Client: What are the target and the starting design, and how do they sit together?
The target, a bacterial metallo-beta-lactamase domain-containing protein: MEIKITILVDNRASEGLLSEHGFSLWIETEKERILFDTGMGDALLHNADRLGIDLGLTDILVLSHGHCDHTNGVFEVLKNSQKTVVYCHPGIMRPRYVVRDGSARPIRMPQKSMAAIDGLPSHNIHWVSKSVLINEKTGVACPIQRETAYEDTGGPFFLDPQGMRKDNIDDDLALWIKTKKGIAVFVGCCHSGLINTLNQISRLNKGSKILSVMGGFHLLNADKLRLDKTISALQSFAPVLLFPCHCTGNTATQMLKEAFGDQIIPGYAGARYEF
The starting design, a 77-residue minibinder: MIRIFLSKLYRNERVAEALDRFIDKYKKRRVYDFDEFEELIEIIMEGTGLSREEVKEALREYLEAMGLEGVEELFKR

Predicted structure:
Amino acid sequence: MEIKITILVDNRASEGLLSEHGFSLWIETEKERILFDTGMGDALLHNADRLGIDLGLTDILVLSHGHCDHTNGVFEVLKNSQKTVVYCHPGIMRPRYVVRDGSARPIRMPQKSMAAIDGLPSHNIHWVSKSVLINEKTGVACPIQRETAYEDTGGPFFLDPQGMRKDNIDDDLALWIKTKKGIAVFVGCCHSGLINTLNQISRLNKGSKILSVMGGFHLLNADKLRLDKTISALQSFAPVLLFPCHCTGNTATQMLKEAFGDQIIPGYAGARYEF
Amino acid sequence: MIRIFLSKLYRNERVAEALDRFIDKYKKRRVYDFDEFEELIEIIMEGTGLSREEVKEALREYLEAMGLEGVEELFKR
Repeated sequence: MEIKITILVDNRASEGLLSEHGFSLWIETEKERILFDTGMGDALLHNADRLGIDLGLTDILVLSHGHCDHTNGVFEVLKNSQKTVVYCHPGIMRPRYVVRDGSARPIRMPQKSMAAIDGLPSHNIHWVSKSVLINEKTGVACPIQRETAYEDTGGPFFLDPQGMRKDNIDDDLALWIKTKKGIAVFVGCCHSGLINTLNQISRLNKGSKILSVMGGFHLLNADKLRLDKTISALQSFAPVLLFPCHCTGNTATQMLKEAFGDQIIPGYAGARYEF
Repeated sequence: MIRIFLSKLYRNERVAEALDRFIDKYKKRRVYDFDEFEELIEIIMEGTGLSREEVKEALREYLEAMGLEGVEELFKR
């Protein structure tokens, strides 16, 4: 089976496209067109137009977690399509904050996006509270079991602006697609941990080879211990193509390149891949 | 539609905090405090203007979807 992937939104972009702090993938399989996250909205619409991608043709919208840089474009996607089916964890709507040095910044899914989801016919929304198959070759892993001692959410995430209640981001999920060459894995920010995510998807697919992982690995704030342990654990999945995007971080990307060489292919808006 | 109630619940900060605290507490516990559940219902009614019946309908499926077990015990009375 052939999968075509276009990175629609990333923190980096090719000439003629907009970059932003956000993430979105356009994925075409022989069965359907899947939009994975929506960025902040503006880059999504601009870049899709420039790349000749009609968001109105979206069959499935998958939302990786309830941060605004992944969900702010939901209204724009849904207003132009009556057929789109949404997969997300119901906790995606929780108010949430980054709290740093006594200052709080709201990062929740915006109200316009929440209202758009609430307006869907019931058959067009799948609340994913357990891992589910979209079809025989495509699934969503959620919740992701948090088994490693060295992985955390990767940031100062809280459910309140005072920073009193830690946000575990239990709505974090990953998309996987089985191909003849192995399992293609797609992540928003891996707030459950990159290795936790890969271990879960491997178990869901009876240990089948992981072909690729594309998205944000949220390693920009990781200390050396976490980075070293992540790289060590990734050896058991090699050979594997890694497409670090969005929240992965330059230091982490460089360390991955030093360890895995040409298997590390940093993503940017406008990049297109086929598997 | 239950989806409409979810946006109303999380639009109000006091309601959202009360709901999240209840969920987080009872993800770890198997025995519910019915007085705490009644208090949650009253907070949601006050913050959203929804009726008791509307609040209970929205909560029935949502609490289970968020990972709470034995949720039906809360609605038997």

Consultant: All structures and outcomes here come from prediction, not measurement. The binder's first helix lies against target Met93, Pro95, Asp118 and Trp127. Its second faces target Arg94 and Arg165, and its fourth covers target Pro90.

Client: Binder Glu13, in the second helix, only grazes target Tyr97. How does Glu13Trp stack up against the starting design?

Consultant: Ahead in predicted binding, so it becomes the incumbent, the design to beat. Trp13 packs against target Pro95, Asp160, Pro161 and Gln162, its broad ring probably covering surface that glutamate left unused. Binder Asp20 also gains a salt bridge to target Arg165.

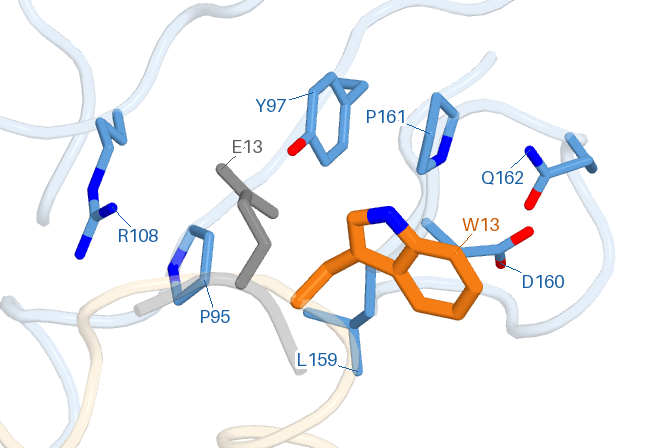
Glu13Trp near target Pro95, Tyr97, Asp160 and Pro161, with the old side chain gray, the new one orange and target residues blue. Each close-up shows one of several predicted models, with close polar atoms joined by dashes; the description keeps to bonds found in a majority of the models.

Client: Binder Trp13 has that packing, and nearby Asp20 pairs with target Arg94 and Arg165. Which way does Trp13Glu/Asp20Asn move binding?

Consultant: Downward, the model predicts. Glu13 makes no lasting contact, and Asn20 has only a hydrogen bond to target Arg94. Lost packing and lost charge could both contribute.

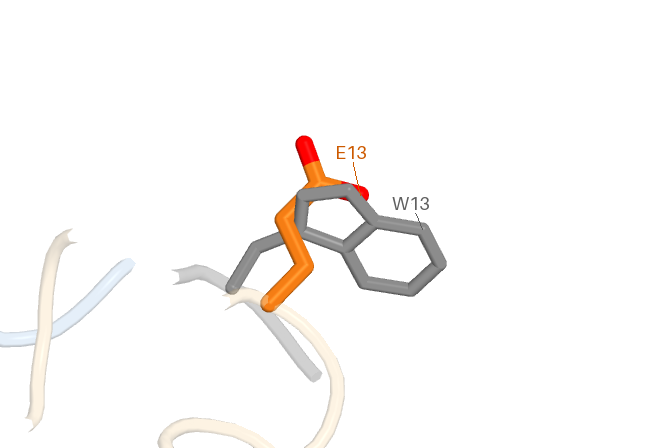
Trp13Glu, with the old binder laid onto the new pose and no target residue close enough to draw.

Client: Asp20Glu alone lengthens the side chain that pairs with those target arginines. If built, would it beat the incumbent?

Consultant: Probably not; it is predicted to fall far short. No reliable placement emerges, so there are no contacts to interpret. Since the charge is unchanged, I infer that aspartate's shorter reach matters.

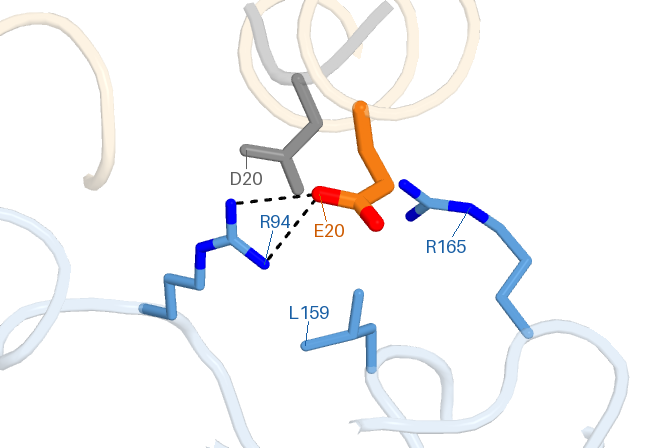
Asp20Glu near target Arg94, Leu159 and Arg165.

Client: Binder Met1 brushes target Leu120 and Pro121. Ser7, in the first helix, touches target Met114 and hydrogen-bonds to Asp118. Is Met1Ser/Ser7Phe a gain or a loss?

Consultant: A large predicted loss, with no dependable pose. A bulky ring lacking serine's hydroxyl may not suit position 7, but neither replacement is tested alone.

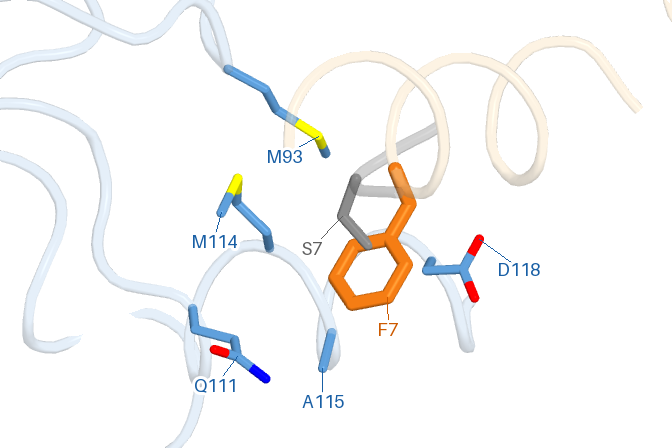
Ser7Phe near target Met93, Met114 and Asp118.

Client: Asp20Gly removes the side chain bridging target Arg94 and Arg165. Does recognition improve?

Consultant: No, predicted recognition worsens sharply. Gly20 hydrogen-bonds to both arginines through the backbone, but the salt bridges vanish and the binder shifts. Glycine also tends to loosen helices. Position 20 appears to need both negative charge and the right length.

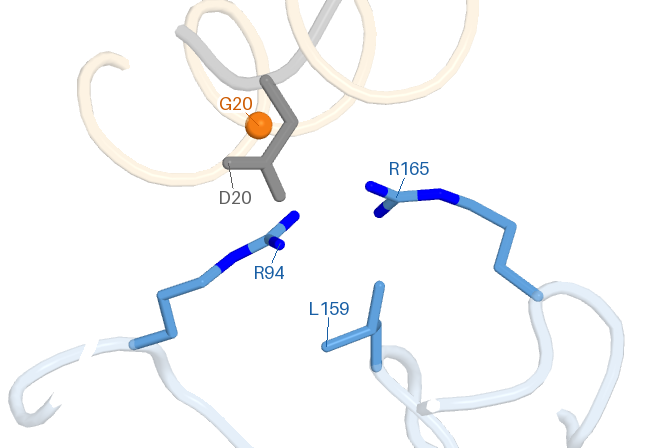
Asp20Gly near target Arg94, Leu159 and Arg165.

Client: Binder Tyr10, in the first helix, rests on target Met93, Arg94 and Pro95, with a backbone hydrogen bond to Arg108. How does Tyr10Phe compare?

Consultant: It comes out ahead in predicted binding and is carried forward with Trp13. Phe10 keeps the same contacts, so they don't explain the gain. Perhaps this largely nonpolar patch prefers a ring without a hydroxyl.

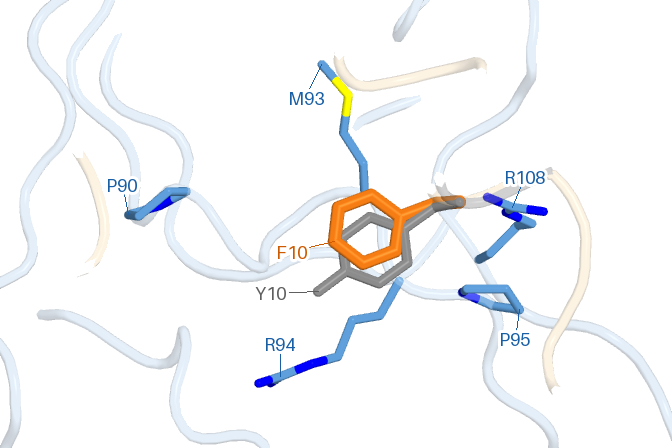
Tyr10Phe near target Met93, Arg94, Pro95 and Arg108.

Client: Binder Leu6, in the same helix, packs against target Met93 and Trp127. Which way does Leu6Met take binding?

Consultant: No direction is predicted, so Leu6 stays. Met6 keeps target Trp127 and trades Met93 for Pro90, plausibly an even exchange of hydrophobic contacts.

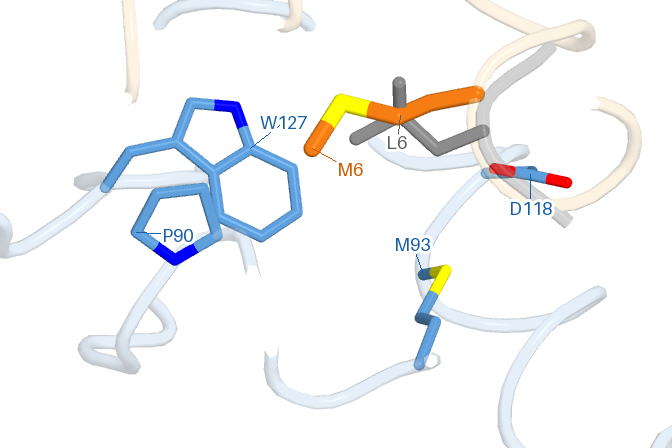
Leu6Met near target Pro90, Met93 and Trp127.

Client: Binder Phe10 sits on the target's Met93 to Pro95 stretch, and Tyr62, in the fourth helix, on target Pro90. Would Phe10Trp/Tyr62Leu beat the incumbent?

Consultant: Probably not; its expected binding is far weaker. Trp10 retains phenylalanine's contacts, while Leu62 hardly reaches target Pro90. Losing a ring against that proline may hurt, as may extra bulk at position 10; the two can't be separated.

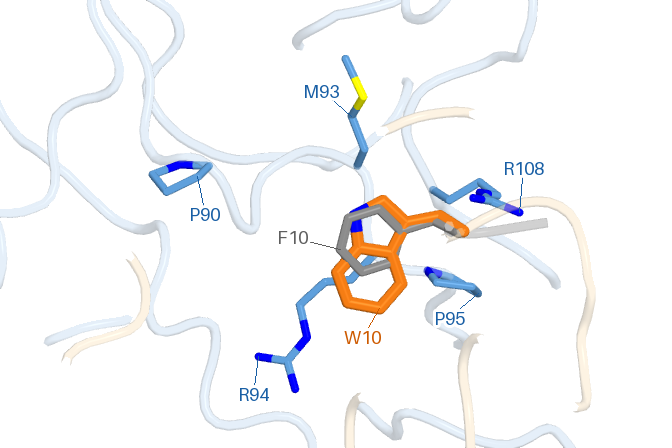
Phe10Trp near target Met93, Arg94, Pro95 and Arg108.

Client: Binder Phe5, just before the first helix, skims target Asp118, while Leu6 contacts target Met93 and Trp127. Is Phe5Arg/Leu6Ile a gain or a loss?

Consultant: A predicted gain, and both replacements join the incumbent. Arg5 packs on target Asp118 and hydrogen-bonds to the backbone of Asp118 and Leu120. Ile6 keeps target Trp127, and binder Ser7 picks up target Met93. Arginine's long reach and hydrogen-bond donors suit exposed carbonyls, though either replacement could be responsible.

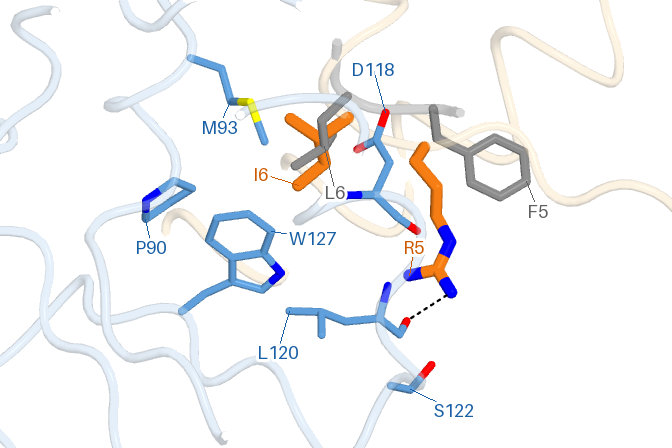
Phe5Arg/Leu6Ile near target Met93, Asp118, Leu120 and Trp127.

Client: Binder Glu61, in the fourth helix, hydrogen-bonds to target Trp127. Does Glu61Tyr improve recognition?

Consultant: No; predicted recognition is about the same, so Glu61 stays. Tyr61 keeps the bond and adds packing, but binder Arg5 loses its hold on target Asp118. These changes may cancel.

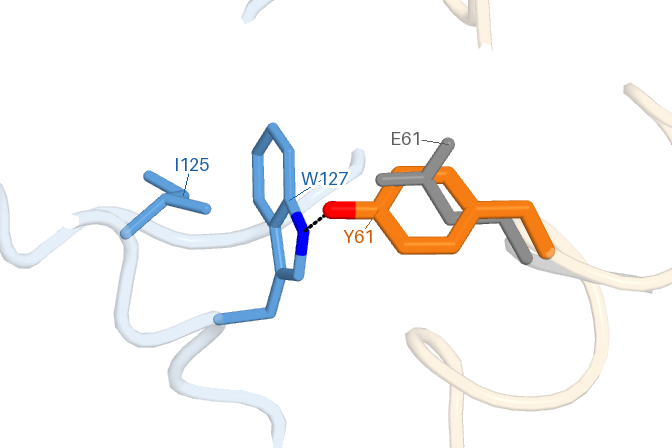
Glu61Tyr near target Ile125 and Trp127.

Client: Binder Ile2, in the opening loop, has no stable target contact. How does Ile2Pro stack up?

Consultant: Roughly level in predicted binding, and it isn't kept. Pro2 makes no lasting contact either, so this position probably contributes little.

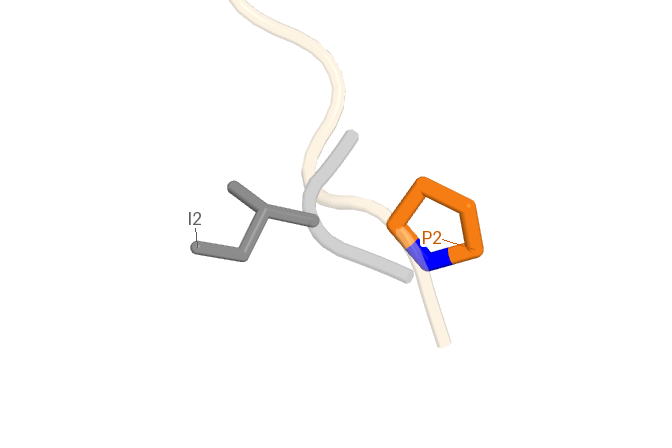
Ile2Pro, with no target residue close enough to draw.

Client: Binder Arg3 also lacks a persistent contact in the incumbent. Which way does Arg3Pro move binding?

Consultant: Neither way in the prediction, so Arg3 remains. Pro3 also stays clear of the target. Although Arg3 touches the target in the starting design, it now seems dispensable.

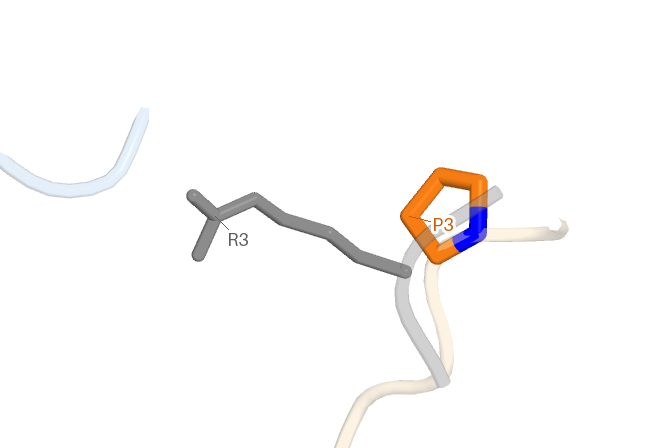
Arg3Pro, with no target residue close enough to draw.

Client: Binder Ile6 leans on target Trp127. Would Ile6Thr, if built, beat the incumbent?

Consultant: Probably not; it is predicted to fall short. Thr6 only skims target Pro90, Asp118 and Trp127. Leucine, methionine and isoleucine all pack on that tryptophan, so threonine is likely too small and polar.

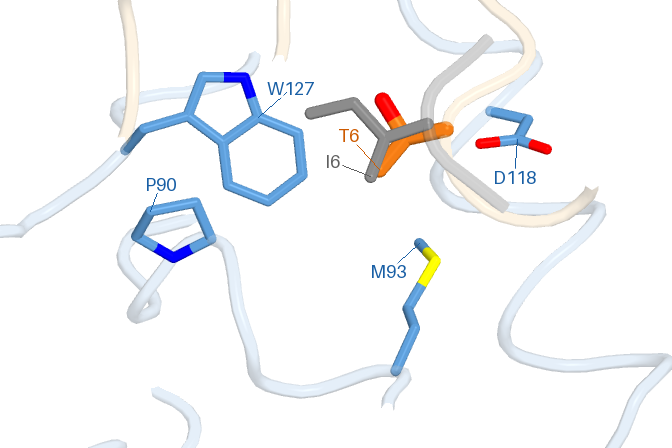
Ile6Thr near target Pro90, Met93, Asp118 and Trp127.

Client: Binder Glu17, in the second helix, lies against target Arg165. Is Glu17Met a gain or a loss?

Consultant: A predicted loss. Met17 still packs there, but binder Asp20 loses its salt bridge to that arginine. Glutamate's charge may help hold target Arg165 in position.

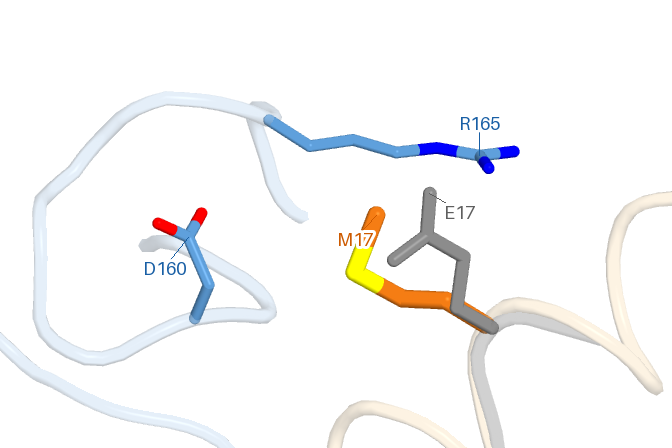
Glu17Met near target Asp160 and Arg165.

Client: Which design is best overall?

Consultant: The one carrying Phe5Arg/Leu6Ile/Tyr10Phe/Glu13Trp. Its interface is confidently modelled, and its predicted binding is far better than the starting design's.
Its sequence: MIRIRISKLFRNWRVAEALDRFIDKYKKRRVYDFDEFEELIEIIMEGTGLSREEVKEALREYLEAMGLEGVEELFKR

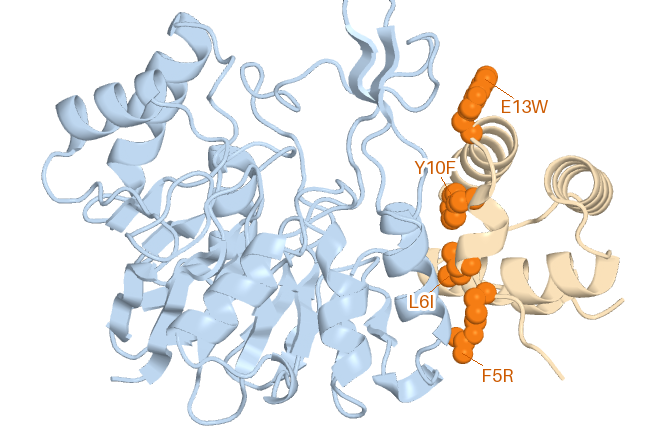
The final complex, with the target pale blue, the binder pale orange and side chains that differ from the start as orange spheres.

Client: So what does this target want from a binder?

Consultant: The predictions favor a hydrophobic center with specific polar contacts around it. That means tryptophan at binder position 13 against target Pro95 and Pro161, phenylalanine at 10 over target Met93 to Pro95, and a sizeable nonpolar side chain at 6 against target Trp127. Aspartate at 20 and glutamate at 17 suit the target's Arg94 and Arg165 patch.

With less certainty, because the evidence comes from paired replacements, they favor binder Arg5 and Ser7 beside target Asp118, and binder Tyr62 on target Pro90. Binder positions 2, 3 and 61 tolerate the replacements tried. The predictions argue against threonine at 6, methionine at 17 and, especially, lengthening or removing the side chain of Asp20.